# A nanobody against a TfoX/Sxy family protein

The surface covered by this nanobody, on a TfoX/Sxy family protein from Acuticoccus, combined strands and loops bearing aromatic and methionine side chains with an arginine-rich tail. All complexes were computer models, so the binding outcomes drawn from them are predictions, not measurements.

Target sequence, possibly one domain of the protein: MTEADVRELFAPVTPVTVRRMFGGLGVYGEAGIFALVAHGELFMKVDGETRDAFEAAGSTPFVYDGSGKTVTMPYMRLPAEAFDDEERLVAFTRLALAAAARAPARPRRSARGAR

Starting nanobody: QVQLVESGGGSVQAGGSLRLSCAASGTTLSNWNVGWFRQAPGKEREGVAALISLIDKSYYADSVKGRFTVSLDNAKNTVYLQMNSLKPEDTALYYCAAVSSKEMTGKEEEAFDYWGQGTQVTVSA

Folding the sequences together gives this model.
């Protein structure tokens, strides 16, 4: 999934800014990052209020694994139905944007040091 | 209080090597996600390399893959960025950044809580 594919997908849904991240993409809305592309797959930001909706649609979390351990990210795969159904795409996207808006802000400073 | 201090920057000719260090105090980096970022004049800051220490996995921007290596020295509580085959386009201010694995949300710059002040790398043709 390319940067052009991401822009085309979200064009009827919400304005996005796309940034490169370590061989993947970050997808940003007004409240910050709400989706990412890793290994050609699109993952949507989730939190405790929205995770169940993605699970009910058969989605799975984005994880990093190694050395018998895992780190689970607060993102879940966009359900396949959303690629063929704009109403479903809009619904999952609104959930991700809401999760992004609820996420704690991280301070940005010029020097990037201790607070 | 967590603090990160970068060192090891400098000037080098194209084809040369440098090793950057990111020394941490106030925490032990073995259970942290550590990232290296860089910002060239007039450009946006970009991710260069990341190490998820808990799972011993490293990640690289395509532009540096095969030339740069990130590693952790647990005894010195220091993350290194070994930069080989340096090119003029690698010229930038390099920053290390860190977040605990418990609070990790990704590898984008906004996902990191703590940042060093940066070390300059200049690669001449």
């Amino acid at each position: 999934m390319t940067e052009a594919d991401v822009r085309e997908l979200f064009a009827p849904v919400t304005p996005v800014t796309v940034r490169r991240m370590f061989g993947g993409l970050g997808v940003y809305g007004e409240a910050g990052i709400f989706a990412l592309v890793a290994h050609g797959e699109l993952f949507m930001k989730v939190d405790g209020e929205t995770r169940d909706a993605f699970e009910a649609a058969g989605s799975t979390p984005f994880v990093y694994d190694g050395s018998g351990k895992t780190v689970t990210m607060p993102y879940m795969r966009l359900p396949a139905e959303a690629f063929d159904d704009e109403e479903r795409l809009v619904a999952f996207t609104r959930l991700a944007l809401a999760a992004a808006a609820r996420a704690p802000a991280r301070p940005r400073r010029s020097a990037r040091g201790a607070r | 209080q967590v603090q990160l201090v970068e060192s090891g920057g400098g000037s080098v000719q194209a084809g040369g090597s440098l090793r950057l260090s990111c020394a941490a105090s106030g925490t032990t980096l073995s259970n942290w996600n550590v990232g290296w970022f860089r910002q060239a004049p007039g450009k946006e800051r970009e991710g260069v390399a990341a190490l998820i220490s808990l799972i011993d996995k490293s990640y690289y921007a395509d532009s540096v893959k095969g030339r740069f290596t990130v590693s952790l020295d647990n005894a010195k509580n220091t993350v290194y960025l070994q930069m080989n085959s340096l090119k003029p386009e690698d010229t930038a201010l390099y920053y290390c950044a860190a977040v605990s694995s418990k609070e990790m949300t990704g590898k984008e710059e906004e996902a990191f809580d703590y940042w060093g002040q940066g070390t300059q790398v200049t690669v001449s043709a």

Residues are numbered sequentially along each chain, without an antibody numbering scheme. Initially, the binder's CDR2 lay along target residues Tyr64 to Lys69, while CDR3 reached Phe22, Tyr64, Met73, Arg19 and Arg106. Each design was made from, and compared with, the best so far, called the incumbent.

## 1. I55Q

With I55Q in CDR2, the modelled interface deteriorated sharply. Binder Ile55 had packed against the target's Tyr64, Asp65, Gly66 and Lys69, while its backbone hydrogen-bonded to Ser67. The glutamine variant could not be placed reliably, suggesting that a flexible polar side chain was a poor substitute for a compact hydrophobic one. The starting design remained the incumbent.

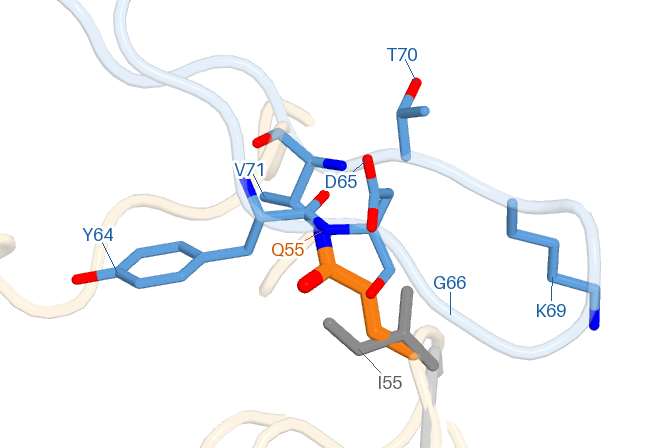
I55Q overlaid on the earlier pose near target Tyr64, Asp65, Gly66 and Lys69, with the old side chain gray, the new one orange and target residues blue. Dashes in these pictures mark polar contacts in a single prediction; the description keeps to bonds found in a majority of the models.

## 2. S101D and G106A

Pairing S101D with G106A in CDR3 made the modelled interface deteriorate severely. Binder Ser101 had only grazed target Val71, and Gly106 had grazed target Met73. No dependable pose emerged, and neither the added charge nor the loss of glycine's flexibility could be singled out.

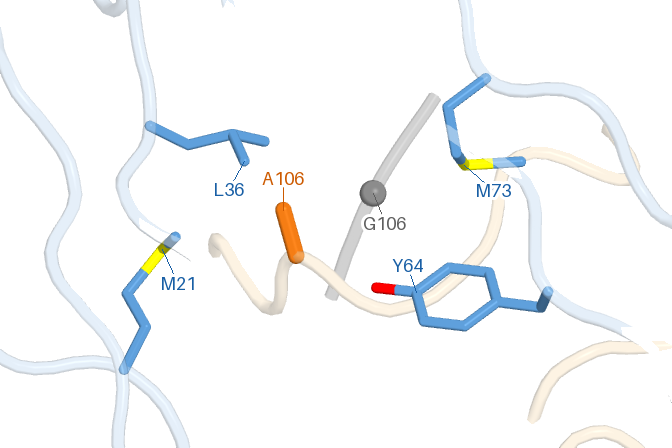
G106A overlaid on the earlier pose, with target Met21, Leu36, Tyr64 and Met73.

## 3. Y59F and E110D

Y59F in CDR2 and E110D in CDR3 left the modelled interface essentially unchanged. Binder Phe59 kept the tyrosine's contact with target Tyr64 and added Phe22. Binder Glu110 had formed a salt bridge with target Arg19 and both hydrogen-bonded to and packed against Tyr28, whereas the shorter aspartate merely brushed Tyr28 and Arg106. Gain and loss may have cancelled, and neither mutation was kept.

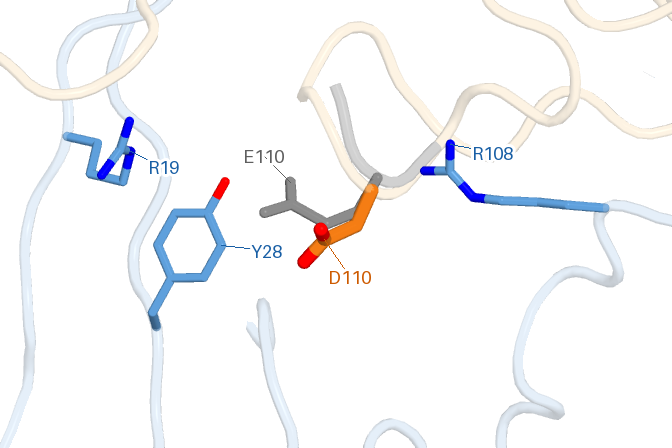
E110D with target Arg19, Tyr28 and Arg108.

## 4. E110Q

The modelled interface deteriorated greatly with E110Q. Glutamine has glutamate's length but cannot form its salt bridge to target Arg19, and no reliable complex was obtained. Since aspartate had been tolerated alongside Y59F, negative charge near this basic surface may have mattered more than exact reach.

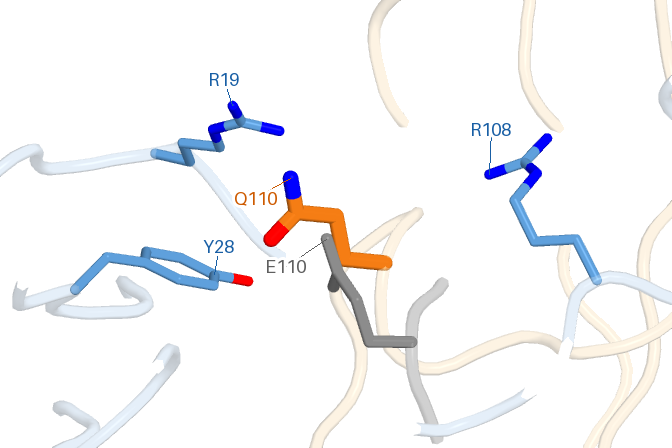
E110Q with target Arg19, Tyr28 and Arg108.

## 5. T105D

T105D in CDR3 brought a steep deterioration of the modelled interface. Binder Thr105 had rested on target Pro74, and the variant's placement was uncertain. Aspartate lacks threonine's methyl group and is costly to shield from water, which could make it a poor neighbour for proline.

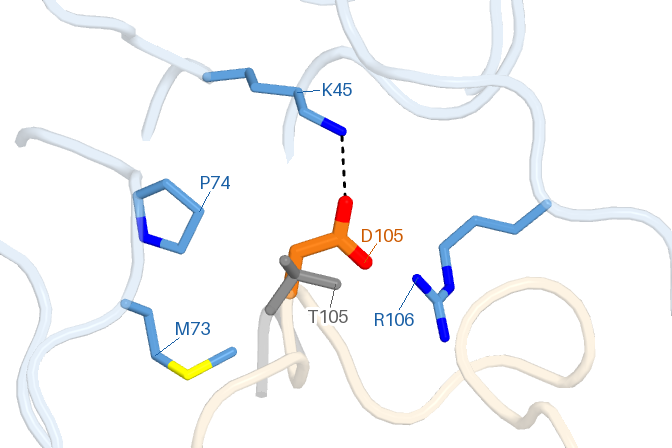
T105D with target Lys45, Met73, Pro74 and Arg106.

## 6. I52L

After I52L in CDR2, the modelled interface deteriorated drastically. Binder Ile52 had packed against target Tyr64, but its isomer yielded no convincing pose. The two residues differ in where they branch, so shape probably counted here as well as hydrophobicity.

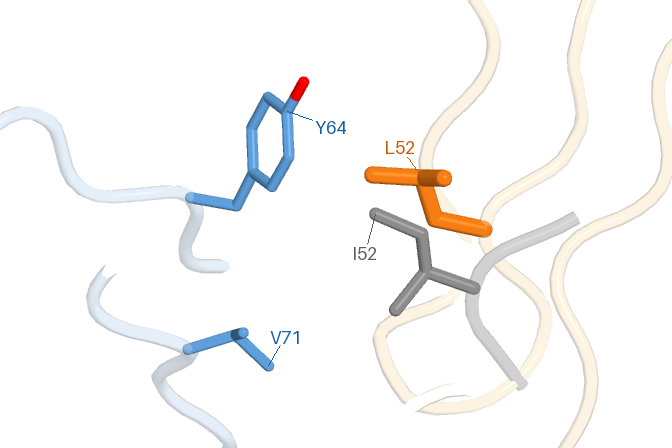
I52L with target Tyr64 and Val71.

## 7. N33L and D113L

N33L in CDR1 together with D113L in CDR3 improved the modelled interface. Binder position 33 had no persistent target contact before or after. Binder Asp113 had packed and formed a salt bridge with target Arg106, while leucine only skimmed Arg106, Pro107 and Arg109. Elsewhere, the binder's framework Phe37 gained packing on target Phe22. That aromatic contact may have helped, but neither mutation could be credited alone. Both entered the new incumbent.

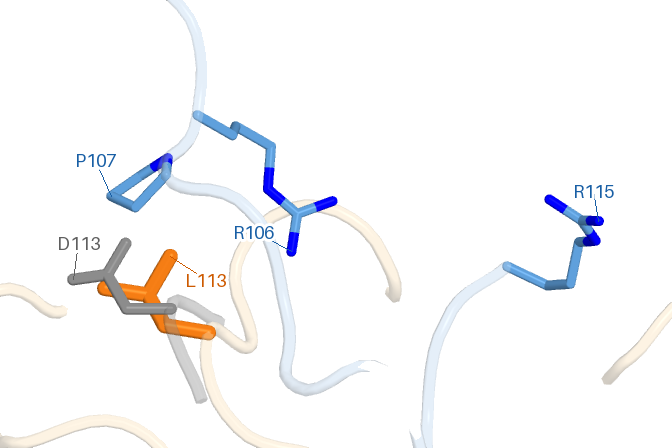
D113L with target Arg106, Pro107 and Arg115.

## 8. L54P

The modelled interface deteriorated when L54P was introduced into CDR2. Binder Leu54 had packed on target Lys69, which proline hardly reached. Although binder Tyr59 gained contact with target Phe22, the shorter side chain and constrained backbone probably cost more.

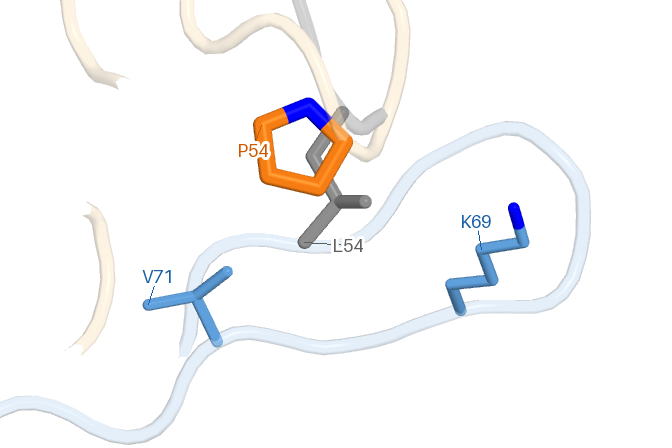
L54P with target Lys69 and Val71.

## 9. Y59F and M104L

Combining Y59F with the CDR3 mutation M104L caused the modelled interface to deteriorate. Binder Phe59 again touched both Phe22 and Tyr64 of the target. Binder Met104 had spanned target Tyr64 and Met73, but leucine kept only Met73, and binder Lys57 lost its hydrogen bond to the target's Asp65 backbone. Leucine's shorter reach was a plausible cause, though it was not tested alone.

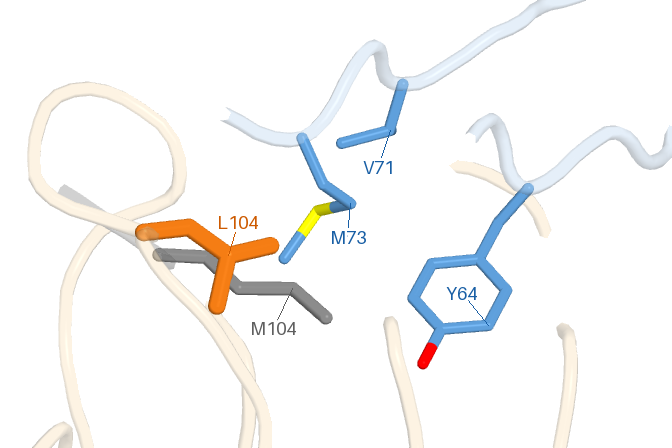
M104L with target Tyr64, Val71 and Met73.

## 10. T105S

T105S made the modelled interface deteriorate. Threonine's packing on target Pro74 gave way to glancing contacts with Met73, Pro74 and Tyr75. Serine retains the hydroxyl, so the missing methyl group probably helped seat the loop.

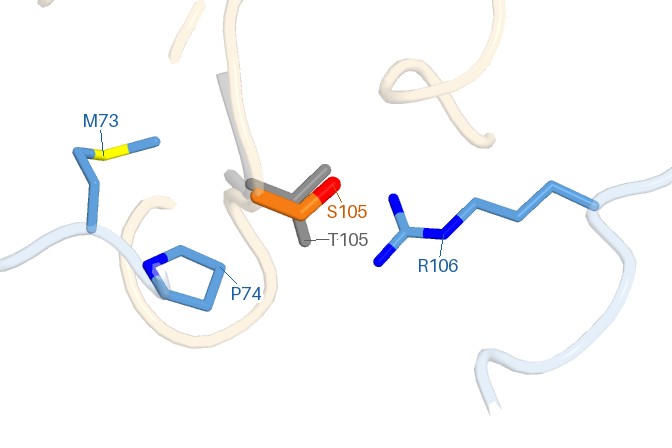
T105S with target Met73, Pro74 and Arg106.

## 11. T105P

With T105P, the modelled interface deteriorated dramatically. Where threonine had met target Pro74, the variant offered no trustworthy pose to inspect. Proline supplies nonpolar surface, but it also restricts the backbone and removes an amide hydrogen, which may have distorted CDR3.

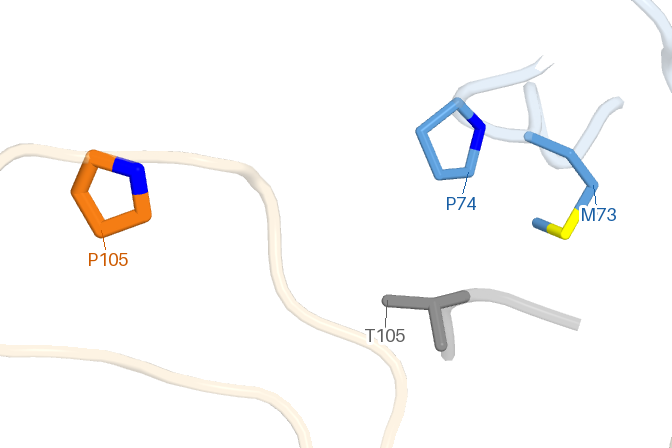
T105P overlaid on the earlier pose, with target Met73 and Pro74.

## 12. K57Y and Y59I

A large deterioration of the modelled interface followed K57Y and Y59I in CDR2. Binder Lys57 had hydrogen-bonded to the target's Asp65 backbone, and binder Tyr59 had packed on target Tyr64. The variant's position could not be established, and losing either the lysine's amino group or the ring at position 59 could have contributed.

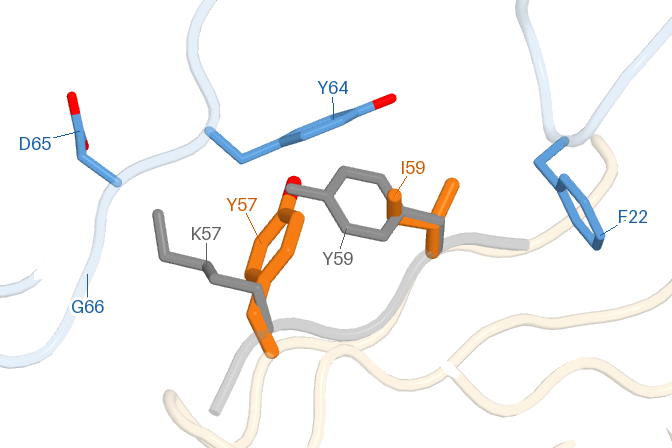
K57Y and Y59I overlaid on the earlier pose, with target Phe22, Tyr64, Asp65 and Gly66.

## 13. G106Y

The modelled interface deteriorated with G106Y. Glycine had scarcely met target Met73, whereas tyrosine packed on Met21 and Leu36. Binder Tyr59 also gained target Phe22, and binder Glu109 formed a salt bridge with target Arg109. These gains did not explain the outcome; perhaps the loop needed glycine's backbone freedom.

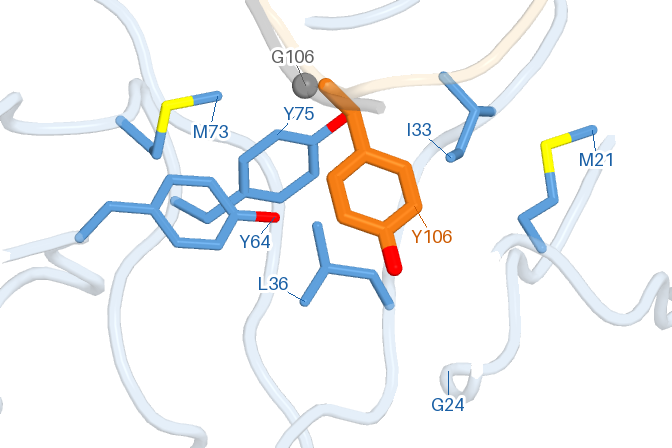
G106Y with target Met21, Leu36, Tyr64 and Met73.

## 14. L54F

With L54F, the modelled interface improved. In place of leucine's packing on target Lys69, binder Phe54 packed on Val71 and made a backbone hydrogen bond to Lys69. The broad ring apparently suited valine's nonpolar surface well enough to outweigh the loss of binder Lys57's hydrogen bond to target Asp65. This design became the incumbent.

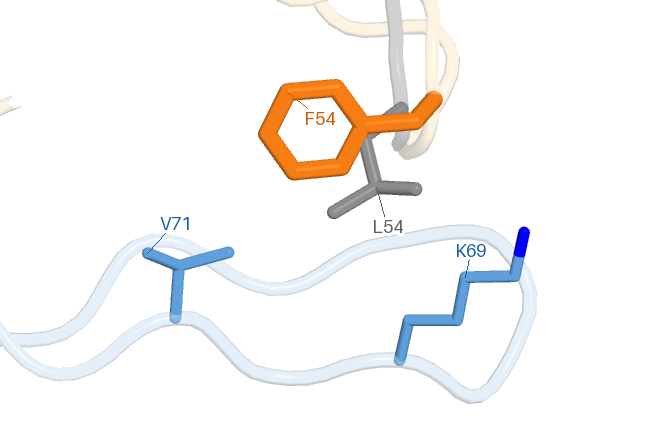
L54F with target Lys69 and Val71.

## 15. I52V

I52V led the modelled interface to deteriorate. Valine, one carbon smaller, could not sustain isoleucine's contact with target Tyr64. Together with the leucine result, this suggested that the position needed both isoleucine's length and its branching.

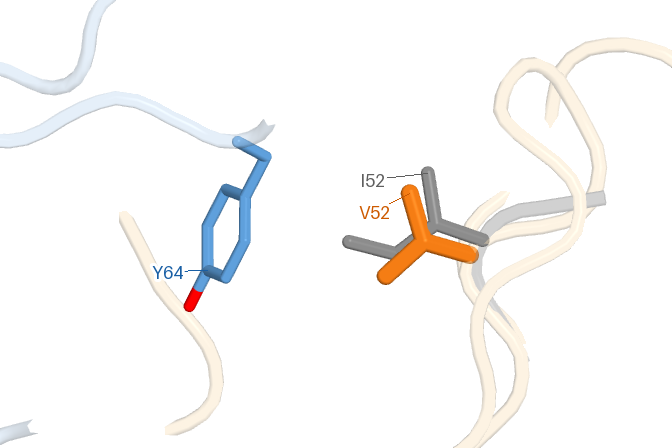
I52V with target Tyr64.

## 16. G106Y

Retried on the incumbent carrying Phe54, G106Y again made the modelled interface deteriorate. Glycine's faint contacts with target Tyr64 and Met73 became packing on Met21, Leu36, Phe62 and Tyr64, but binder Ile55 lost its backbone hydrogen bond to target Ser67. Both tyrosine designs hinted that filling this space strained the fit elsewhere.

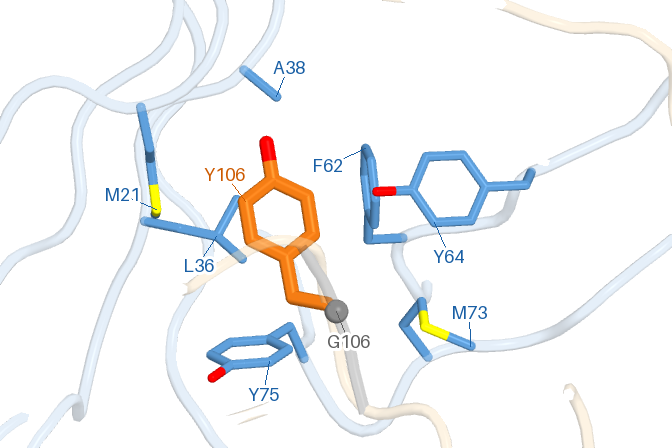
G106Y with target Met21, Leu36, Phe62 and Tyr64.

## 17. K107M

The modelled interface improved after K107M in CDR3. Binder Lys107 had packed on target Phe22 and Tyr64 and hydrogen-bonded to the latter. Methionine kept the packing without that bond, probably sparing the cost of burying a charge between aromatic rings. Binder Glu103 gained a salt bridge to target Arg109, while binder Thr105 loosened from target Pro74. The mutation joined the incumbent.

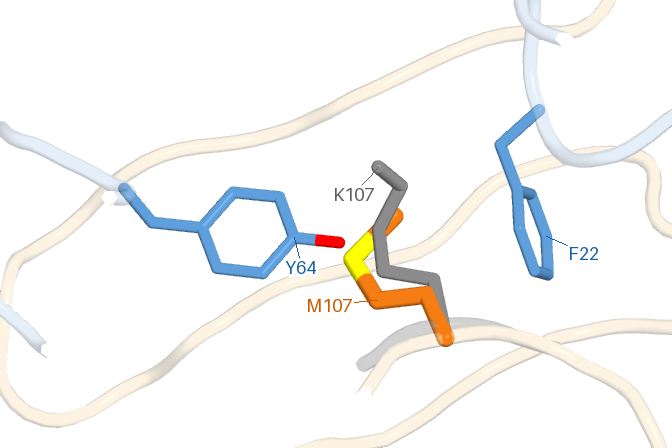
K107M with target Phe22 and Tyr64.

## 18. T105D

On this newer incumbent, T105D caused the modelled interface to deteriorate. Threonine had lightly touched target Met73, Pro74, Tyr75 and Arg106; aspartate formed a salt bridge with target Lys45 and a hydrogen bond with Tyr75.

However, the pose shifted. Binder Glu44 swapped target Arg19 for Arg109, and binder Phe54 lost its backbone bond to target Lys69. Those changes seemingly outweighed binder Tyr59's new packing on target Phe22 and Gly23, and the separation of binder Arg45 from the like-charged target Arg108.

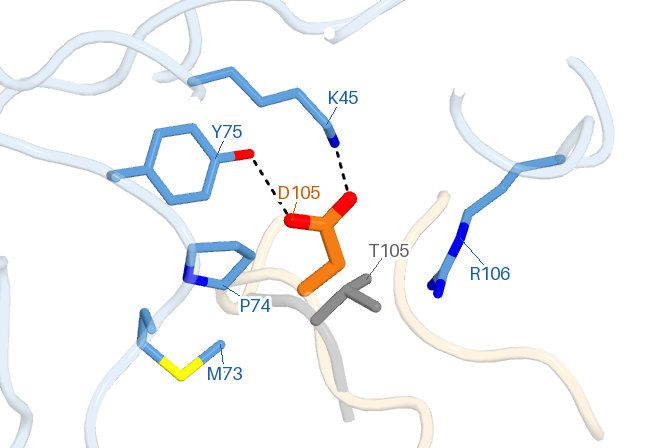
T105D with target Lys45, Pro74, Tyr75 and Arg106.

## 19. T105Y

T105Y produced a severe deterioration of the modelled interface. Tyrosine turned threonine's light contacts into packing on target Pro74 and Arg106, binder Trp115 gained target Arg109, and binder Arg45 again left target Arg108. But the salt bridges from binder Glu44 to target Arg19 and binder Glu103 to target Arg109 disappeared, suggesting that the bulky ring disturbed the wider fit.

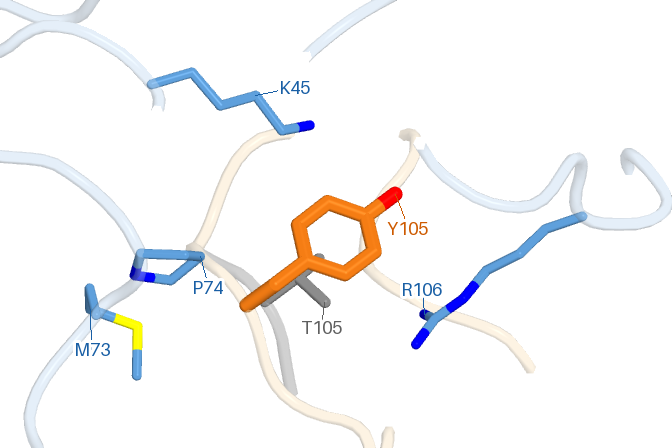
T105Y with target Lys45, Met73, Pro74 and Arg106.

## The final design

Design 17 was the overall best, carrying N33L, L54F, K107M and D113L. Its modelled interface was confidently placed and greatly improved over the start.

Final sequence: QVQLVESGGGSVQAGGSLRLSCAASGTTLSNWLVGWFRQAPGKEREGVAALISFIDKSYYADSVKGRFTVSLDNAKNTVYLQMNSLKPEDTALYYCAAVSSKEMTGMEEEAFLYWGQGTQVTVSA

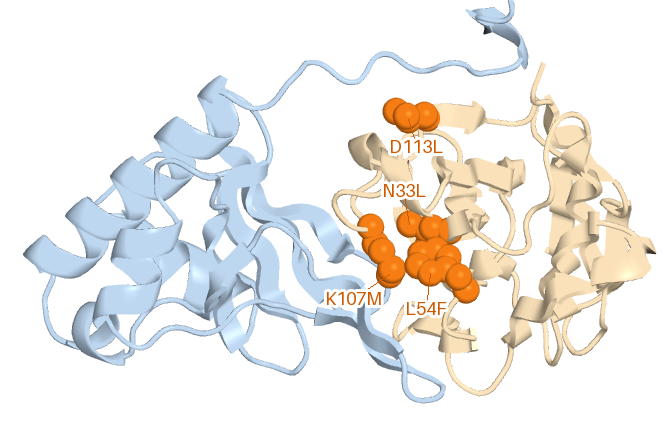
The final complex, with the target pale blue, the binder pale orange and side chains that differ from the start as orange spheres.

## What this target wants from a binder

The predictions favored nonpolar side chains around the target's Phe22 and Tyr64. Binder Phe37, Ala50 and Phe112 covered Phe22; Ile52, Ile55, Tyr59 and Met104 covered Tyr64; and Met107 spanned both. Fit was specific, with isoleucine preferred at 52 and 55, methionine over lysine at 107, and phenylalanine at 54 against target Val71.

At the basic rim, the models favored acidic partners. Binder Glu44, Glu109 and Glu110 paired with target Arg19, and Glu103 with target Arg109; the evidence for needing a negative charge was most direct at 110. Not every salt bridge was required, since Asp113 could become leucine in company with N33L.

The predictions argued against neutralizing binder position 110, putting proline at 54 or 105, and replacing Thr105 or Gly106. At those last two positions, even substitutions that added contacts were unfavorable, so the models favored keeping both residues small and the surrounding fit intact.